The target is a type II toxin-antitoxin system RelE/ParE family toxin.

Target sequence: MPRWVVVVQSGYGESYSLDEVEHIEDTLERARARLYELACTHRPRTGLRQKSRKVYRIGDGYEYFVTVEGKISTHHVLYRLAELAWSTDTEPNPWQ

Starting binder sequence: SARRVRELLAQVEAVFARLEAVPGIDVKQYRQDVHTIRVAVNRHLAAGGDDDDEMGRNIREVAQDQMALMRAEMEAHANQ

Computed backbone of the complex, before any changes:
């Protein structure tokens, strides 16, 4: 079963972040569906009051651009689906 | 006047500094939220805003909420 991660990117300069939201072990179709669910519902900033949220699909459903309008600021958030292509956990480790 | 907005930002910064000093707390999201408040305050002051217009009230409300969240985190951590 392929392994995926949903990542979230937000902020600028000093406030910039790139975080892992959720790891998924499932088919591509289900992983993309989960990405969409997270793009609609995940709250990357729990301490700021959200007034509204808009979710825009980029291309074929591997990325979503999200605008969150809050009381003091508007936030731009990008959600992406990435497939695990390689890991030291699945290869002999020459450092042992 | 924007005295209370300035005071609340200073208080937010002080509470975050205390939170950041606690071993074992992941402060990344708190740091981002404090930065957002700081930017909003600086923009408001540059525009000549005051404590009681709509944005001034919103800033003060969000700053107070943020301090409450950070204090609750430190209290929860201390009780473990």
């Amino acid at each position: 079963m392929p392994r995926w991660v949903v990542v979230v990117q937000s902020g600028y300069g000093e406030s910039y972040s790139l975080d892992e939201v959720e790891h998924i072990e499932d088919t591509l179709e289900r992983a993309r569906a989960r990405l969409y669910e997270l793009a609609c519902t995940h709250r990357p900033r729990t301490g700021l009051r959200q007034k509204s949220r808009k979710v825009y699909r980029i291309g074929d459903g591997y990325e979503y651009f999200v605008t969150v309008e809050g009381k003091i600021s508007t936030h731009h958030v990008l959600y992406r689906l990435a497939e695990l292509a390689w890991s030291t956990d699945t290869e002999p480790n020459p450092w042992q | 006047s924007a005295r209370r907005v300035r005071e609340l930002l200073a208080q937010v910064e002080a509470v975050f500094a205390r939170l950041e000093a606690v071993p074992g707390i992941d402060v990344k999201q708190y740091r981002q939220d404090v930065h957002t408040i700081r930017v909003a305050v600086n923009r408001h002051l540059a525009a000549g805003g005051d404590d009681d217009d709509e944005m001034g009230r919103n800033i003060r409300e969000v700053a107070q909420d943020q301090m409450a969240l950070m204090r609750a985190e430190m209290e929860a951590h201390a009780n473990q």

All structures and effects described here come from computational prediction, and none has been measured.

## Trial 1: A10->R

What happens when binder A10, which lies in helix 1 and has no steady contact with the target, becomes arginine?

The edit is predicted to be tolerated, with no real change, so the starting design remains the incumbent. R10 also makes no lasting contact, and the position is probably too far from the target for a longer side chain to matter.

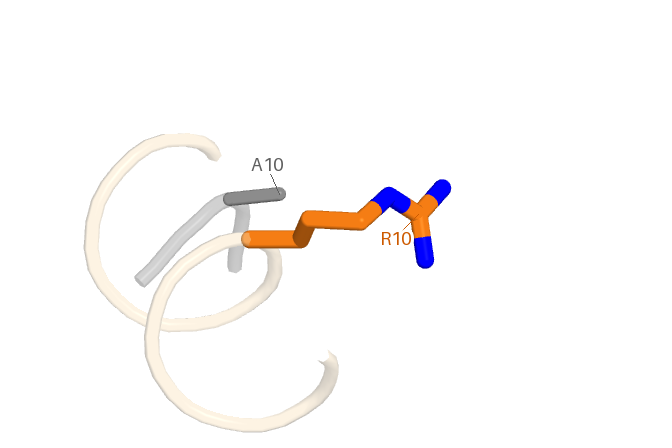
The A10->R site, with no target residue near enough to draw; close-ups show the old side chain in gray, the new one in orange and target residues in blue. These views use one predicted model apiece and draw its polar contacts as dashes; a bond that most other predictions lack is treated as absent in the text.

## Trial 2: D33->N

Binder D33, in helix 2, hydrogen-bonds to the backbone of target G47 and rests against L48. How does the neutral amide of asparagine compare?

It outperforms the aspartate in silico, and N33 is carried forward. The new side chain stays against target L48 but now hydrogen-bonds to R45 and the backbone of T46. Binder Q29 also gains hydrogen bonds to target T46. An amide can both donate and accept hydrogen bonds, which may suit this loop better than a carboxylate that only accepts them.

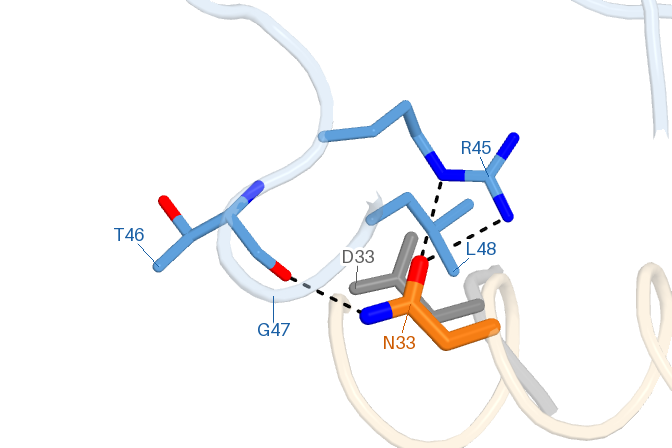
D33->N beside target R45, T46, G47 and L48.

## Trial 3: H35->F

In the incumbent, binder H35 in helix 2 leans on target S15. What does phenylalanine do in its place?

Predicted affinity increases, and F35 joins N33 in the incumbent. The phenyl ring lies against target Y12, E14 and S15, while binder Q32 gains contact with target R45. A larger, less polar ring probably covers this loop more fully and offers the tyrosine an aromatic partner.

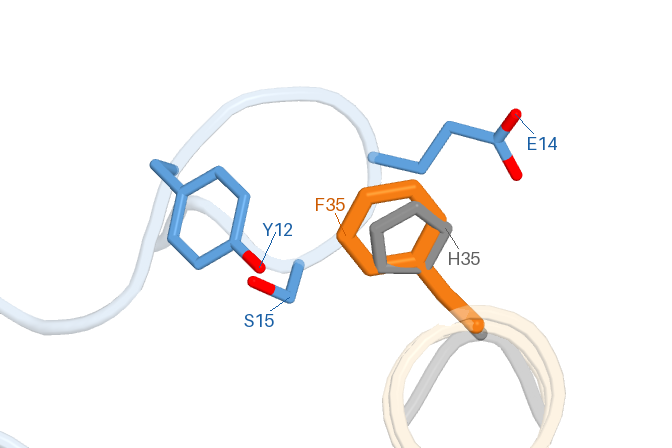
H35->F with target Y12, E14 and S15.

## Trial 4: Q32->R

Binder Q32, in helix 2, touches target S15 and R45. It hydrogen-bonds to target S17 and the S15 backbone, and through its own backbone to R45. What follows from placing arginine here?

The edit is predicted to be advantageous and enters the incumbent. R32 hydrogen-bonds to target S10 and the backbones of S15 and P44, lies against S15, S17 and R45, and keeps the backbone bond to R45. Binder K28 picks up a hydrogen bond to target S17, although binder Q29 loses bonds to P44 and T46. The long side chain, with several hydrogen-bond donors at its tip, seems to bridge separate parts of the target well enough to offset the like charge of nearby R45.

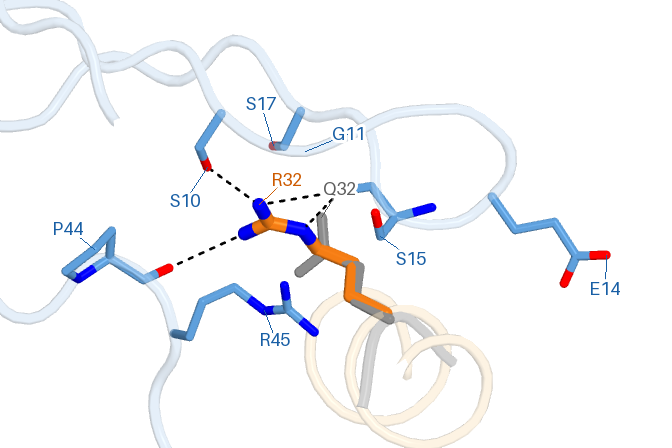
Q32->R among target S10, S15, S17, P44 and R45.

## Trial 5: R32->Y

Binder R32 now links target S10, S15 and P44 through hydrogen bonds. How does tyrosine, another large side chain with a polar tip, fare here?

Predicted affinity decreases sharply, and R32 stays. Y32 still touches target S15 and R45 but makes none of the arginine's hydrogen bonds. The damage spreads, as binder N33 and T36 lose their bonds to target R45 and binder K28 loses its bond to S17. A rigid ring probably cannot reach the same acceptors and may displace its neighbors.

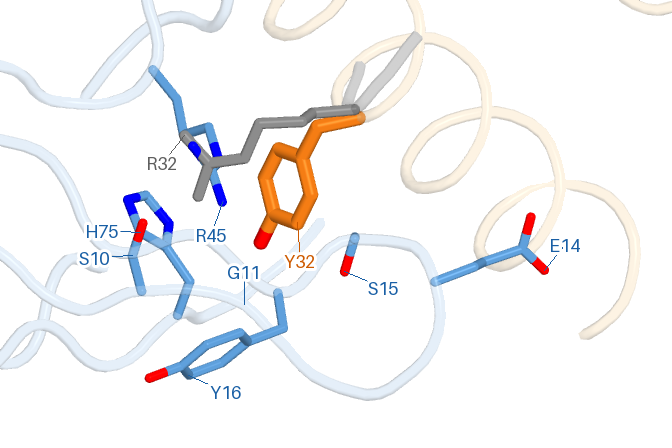
R32->Y with target S10, S15 and R45 among the residues drawn.

## Trial 6: R43->Y

Binder R43, farther along helix 2, only grazes target Y12. What is the effect of making it a tyrosine too?

The two designs are about level by the score, and the incumbent keeps R43. Y43 forms no persistent contact with the target. The position appears too peripheral for an aromatic pairing to develop.

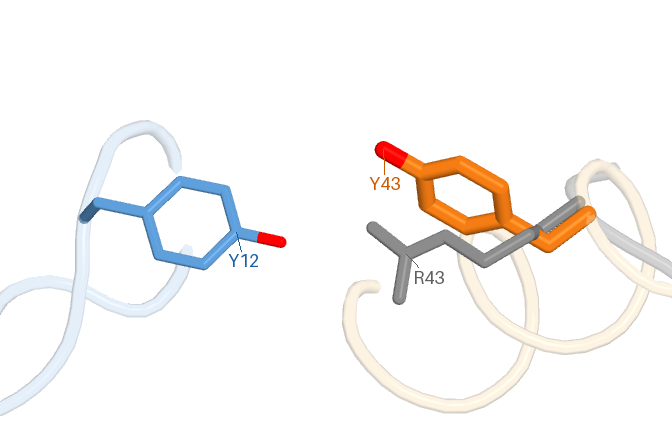
R43->Y near target Y12.

## Trial 7: R32->I

What if binder R32, with its hydrogen bonds to target S10, S15 and P44, gives way to the branched, nonpolar isoleucine?

This variant underperforms in silico by a wide margin and is dropped. I32 touches target S15 and R45, but its side chain cannot form hydrogen bonds. Binder K28 and N33 lose their bonds to target S17 and R45, respectively, and binder F35 loses contact with target Y12. Nonpolar contact alone seems a poor match for a site lined with serines and backbone oxygens.

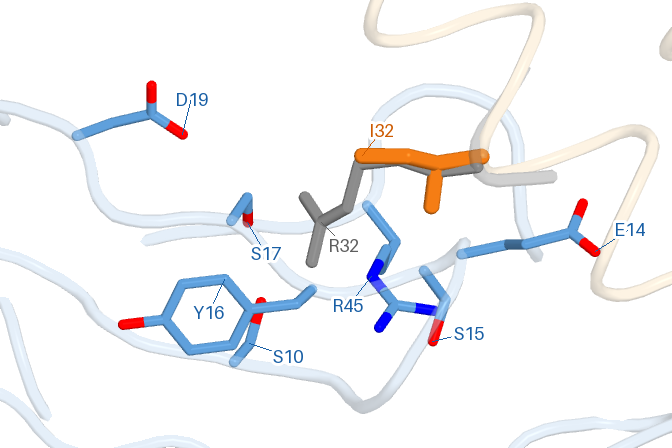
R32->I with target S10, S15, S17 and R45.

## Trial 8: F35->H

Binder F35 rests on target Y12, E14 and S15. With R32 now present, what does a return to histidine do?

Predicted affinity is lower, so F35 remains. H35 touches target E14 and S15 but does not engage Y12. This mirrors trial 3 and points to the tyrosine contact as the likely source of phenylalanine's advantage.

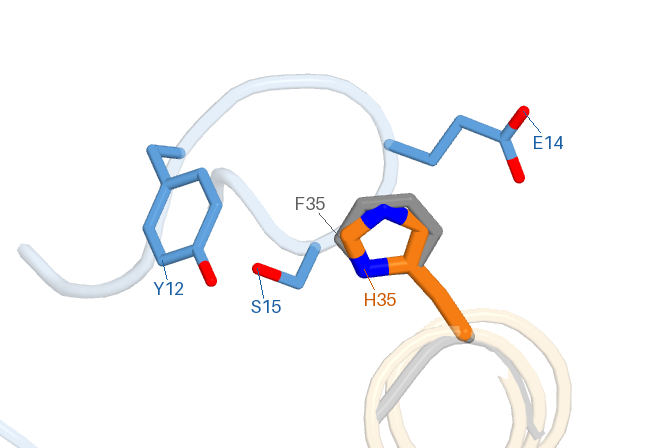
F35->H beside target Y12, E14 and S15.

## Trial 9: Q66->I

Binder Q66, in helix 3, hydrogen-bonds to the backbone of target G47. How does the design respond to isoleucine here?

The edit is predicted to be tolerated, without a clear gain, and Q66 is retained. I66 lies against target G47 and L48, while binder L69 loses its contact with G47. The added nonpolar contact may roughly compensate for the missing hydrogen bond.

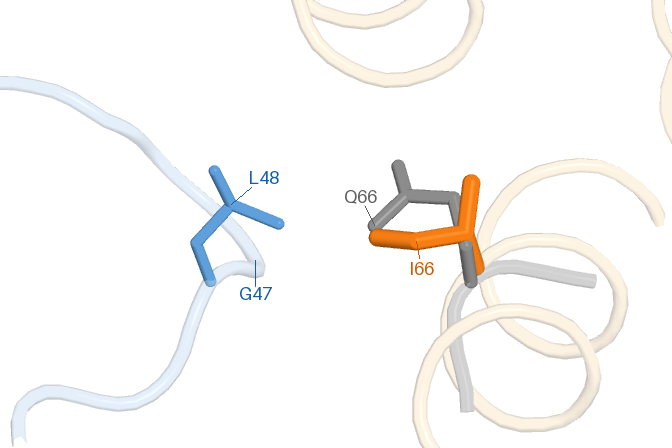
Q66->I next to target G47 and L48.

## Trial 10: R32->K

Lysine has the same charge as binder R32 and much of its length. How does it compare at a site where arginine bonds to target S10, S15 and P44?

It is inferior by the score, though the loss is smaller than with tyrosine or isoleucine, and R32 stays. K32 keeps the contacts with target S15, S17 and R45 and the backbone bond to R45. Its side chain hydrogen-bonds to S17 in place of arginine's partners, and binder K28 loses its own bond to that serine. Length and charge probably preserve part of the fit, but a single amino group cannot span the site as arginine's broad guanidinium group does.

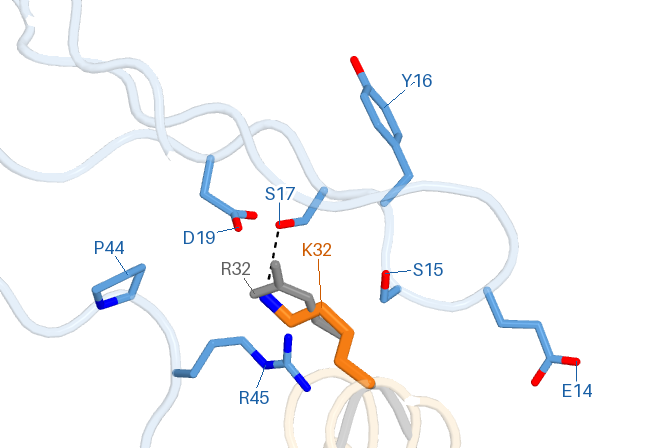
R32->K with target S15, S17, P44 and R45.

## Trial 11: A40->L

Binder A40, in helix 2, sits against target I72, as do binder T36, M55 and V62. What does the larger leucine do in this cluster?

The edit is predicted to be severely damaging, and the incumbent keeps A40. L40 still touches target I72, but binder T36 no longer does, and small gains in contact appear elsewhere. The contacts alone do not explain so large a drop. One possibility is that alanine leaves just enough room for I72, so that extra bulk shifts the helix against the target.

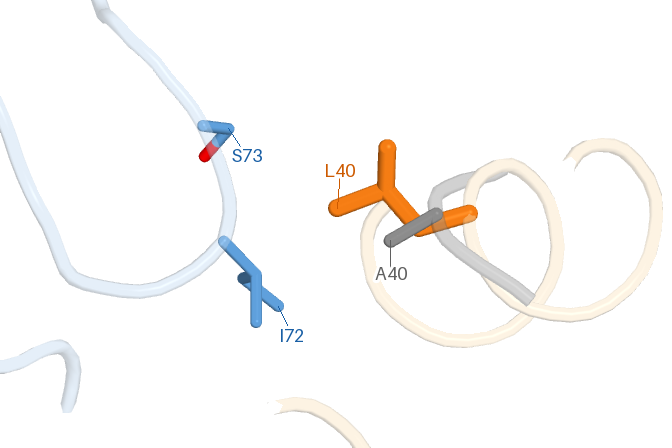
A40->L beside target I72 and S73.

## Trial 12: R32->H

Histidine can donate a hydrogen bond from a compact ring. What happens when it replaces binder R32, the partner of target S10, S15 and P44?

Predicted affinity is much lower, and the edit is discarded. H32 touches target S15, hydrogen-bonds to the E14 backbone and keeps its own backbone bond to R45. It loses the links to S10 and P44, and binder K28 again lets go of target S17. The ring is probably too short to connect both sides of the site.

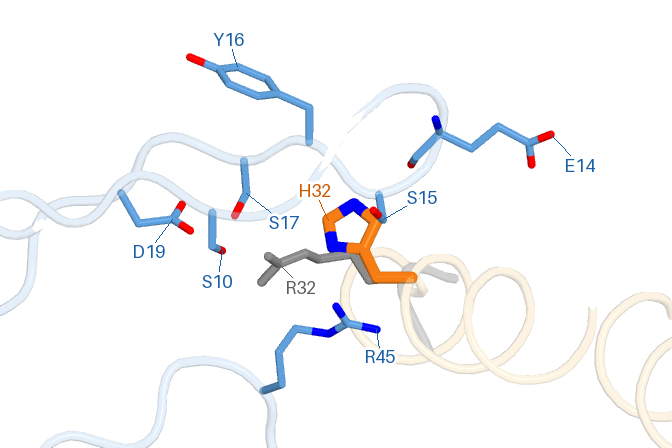
R32->H with target S10, E14, S15 and R45.

## Trial 13: F35->A

What comes of trimming binder F35, which covers target Y12, E14 and S15, down to alanine?

The trimmed design underperforms in silico, so phenylalanine stays. A35 remains in contact with target E14 and S15, and binder R31 gains contact with E14, but position 35 no longer reaches Y12. Histidine and alanine share both this loss and a lower predicted affinity, which strengthens the inference that the Y12 contact matters.

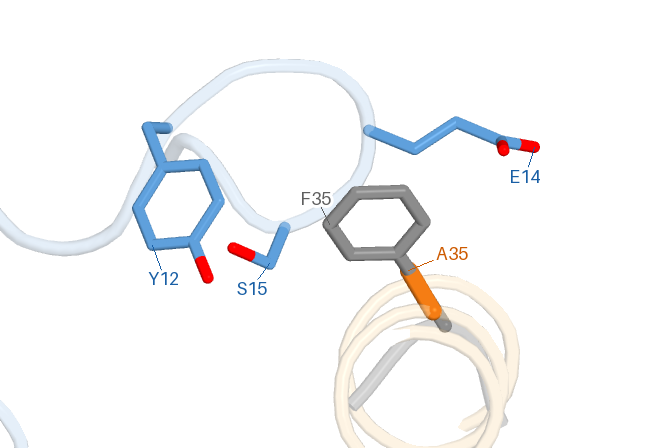
F35->A with target Y12, E14 and S15.

## Trial 14: Q66->R

How does arginine fare in place of binder Q66, the helix 3 residue that hydrogen-bonds to the backbone of target G47?

Predicted affinity decreases, and Q66 is kept. R66 touches target G47 without bonding to it, and binder L69 loses its G47 contact. Isoleucine incurred the same losses at no clear cost, so they are unlikely to be the whole explanation. Arginine lacks isoleucine's compensating contact with target L48, and it brings positive charge to a loop that already carries R45 and R49.

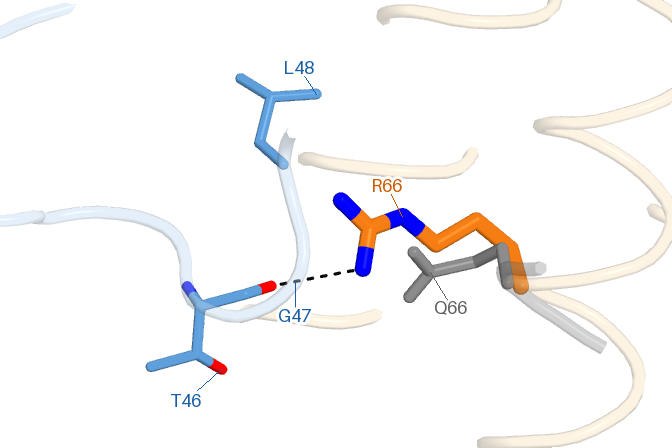
Q66->R near target T46, G47 and L48.

## Trial 15: N33->D

Binder N33 hydrogen-bonds to target R45 and the T46 backbone and touches L48. What does the original aspartate do now that R32 and F35 are present?

It is inferior by the score, and N33 remains. D33 forms a salt bridge with target R45 and bonds to the G47 backbone in place of T46. Meanwhile, binder R32 loses its backbone bond to target R45, and binder T36 shifts from target I72 to L48. The salt bridge looks attractive in isolation, but it seems to come with a less favorable arrangement of the surrounding contacts.

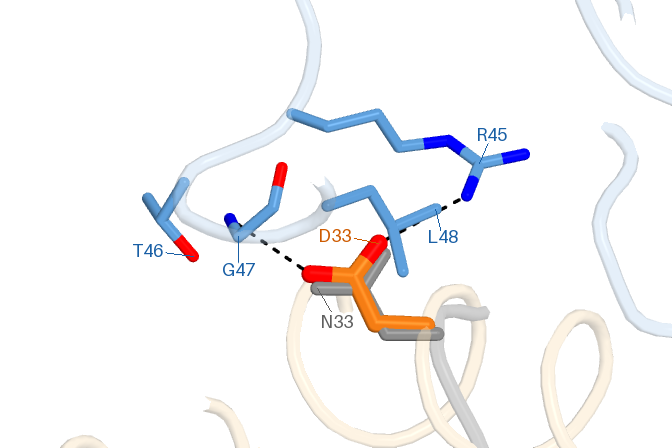
N33->D among target R45, T46, G47 and L48.

## Trial 16: R32->N

What does asparagine, a short neutral amide, make of the site where binder R32 hydrogen-bonds to target S10, S15 and P44?

Predicted affinity decreases steeply, and the incumbent is unchanged. N32 keeps the hydrogen bonds to the target S15 backbone and to R45, but reaches neither S10 nor P44. Binder Q29 gains bonds to target P44 and T46, while binder K28 loses its bond to S17. As with histidine, polarity without reach appears insufficient.

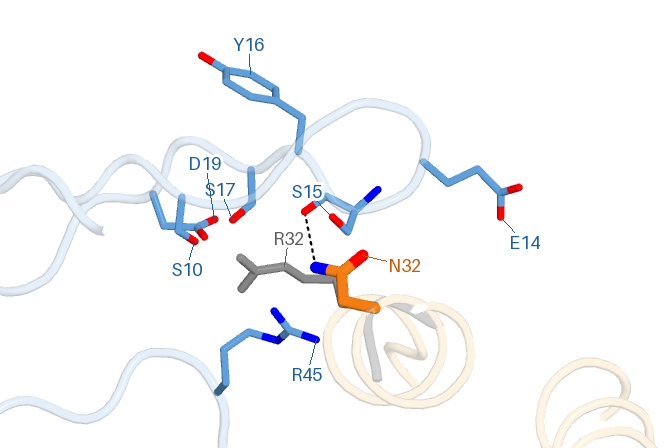
R32->N with target S10, S15, S17 and R45.

## Trial 17: L69->S

Binder L69, in helix 3, rests against target G47. What changes when it becomes a small, polar serine?

Predicted affinity is essentially unchanged, and the incumbent retains L69. S69 has no steady contact with the target, which suggests that the leucine's contact with G47 contributes little.

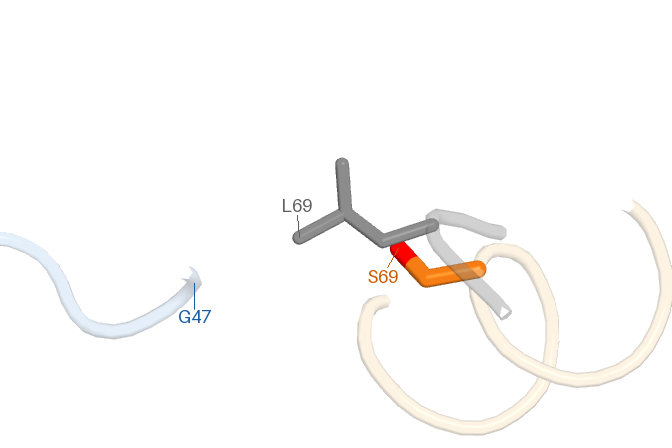
L69->S near target G47.

## What the predictions favor

The best design overall carries D33->N, H35->F and Q32->R. It is far superior to the starting design by the score, and its interface is predicted with confidence.

Final binder sequence: SARRVRELLAQVEAVFARLEAVPGIDVKQYRRNVFTIRVAVNRHLAAGGDDDDEMGRNIREVAQDQMALMRAEMEAHANQ

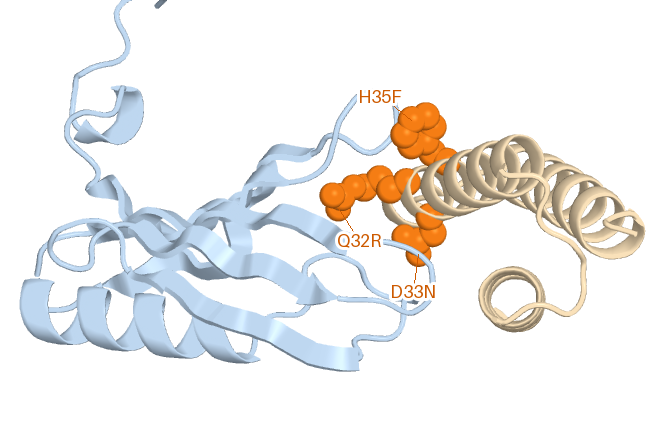
The whole final complex, with the target in pale blue, the binder in pale orange and the side chains that differ from the start as orange spheres.

The predictions favor a binder whose helix 2 carries the interface. Position 32 needs a long side chain with several hydrogen-bond donors, and arginine is the best tried, linking target S10, S15 and P44. Position 33 favors neutral asparagine against target R45 and T46, even over an aspartate that can form a salt bridge. Position 35 favors a hydrophobic ring that reaches target Y12, and position 40 favors the small alanine beside target I72.

Other modelled contacts support this core, although no edit tests them directly. Binder T36, M55, I59 and V62 surround target I72, and binder N58 bonds to the K71 backbone. Binder K28 and R38 pair with target D19 and E14, while binder E61 and D65 meet target R49, with E61 also reaching K71. Position 66 accepts glutamine or isoleucine, and positions 10, 43 and 69 are indifferent to the edits tried.

The predictions argue most strongly against short, branched or aromatic side chains at binder position 32 and added bulk at 40. They also disfavor lysine at 32, aspartate at 33, histidine or alanine at 35, and arginine at 66.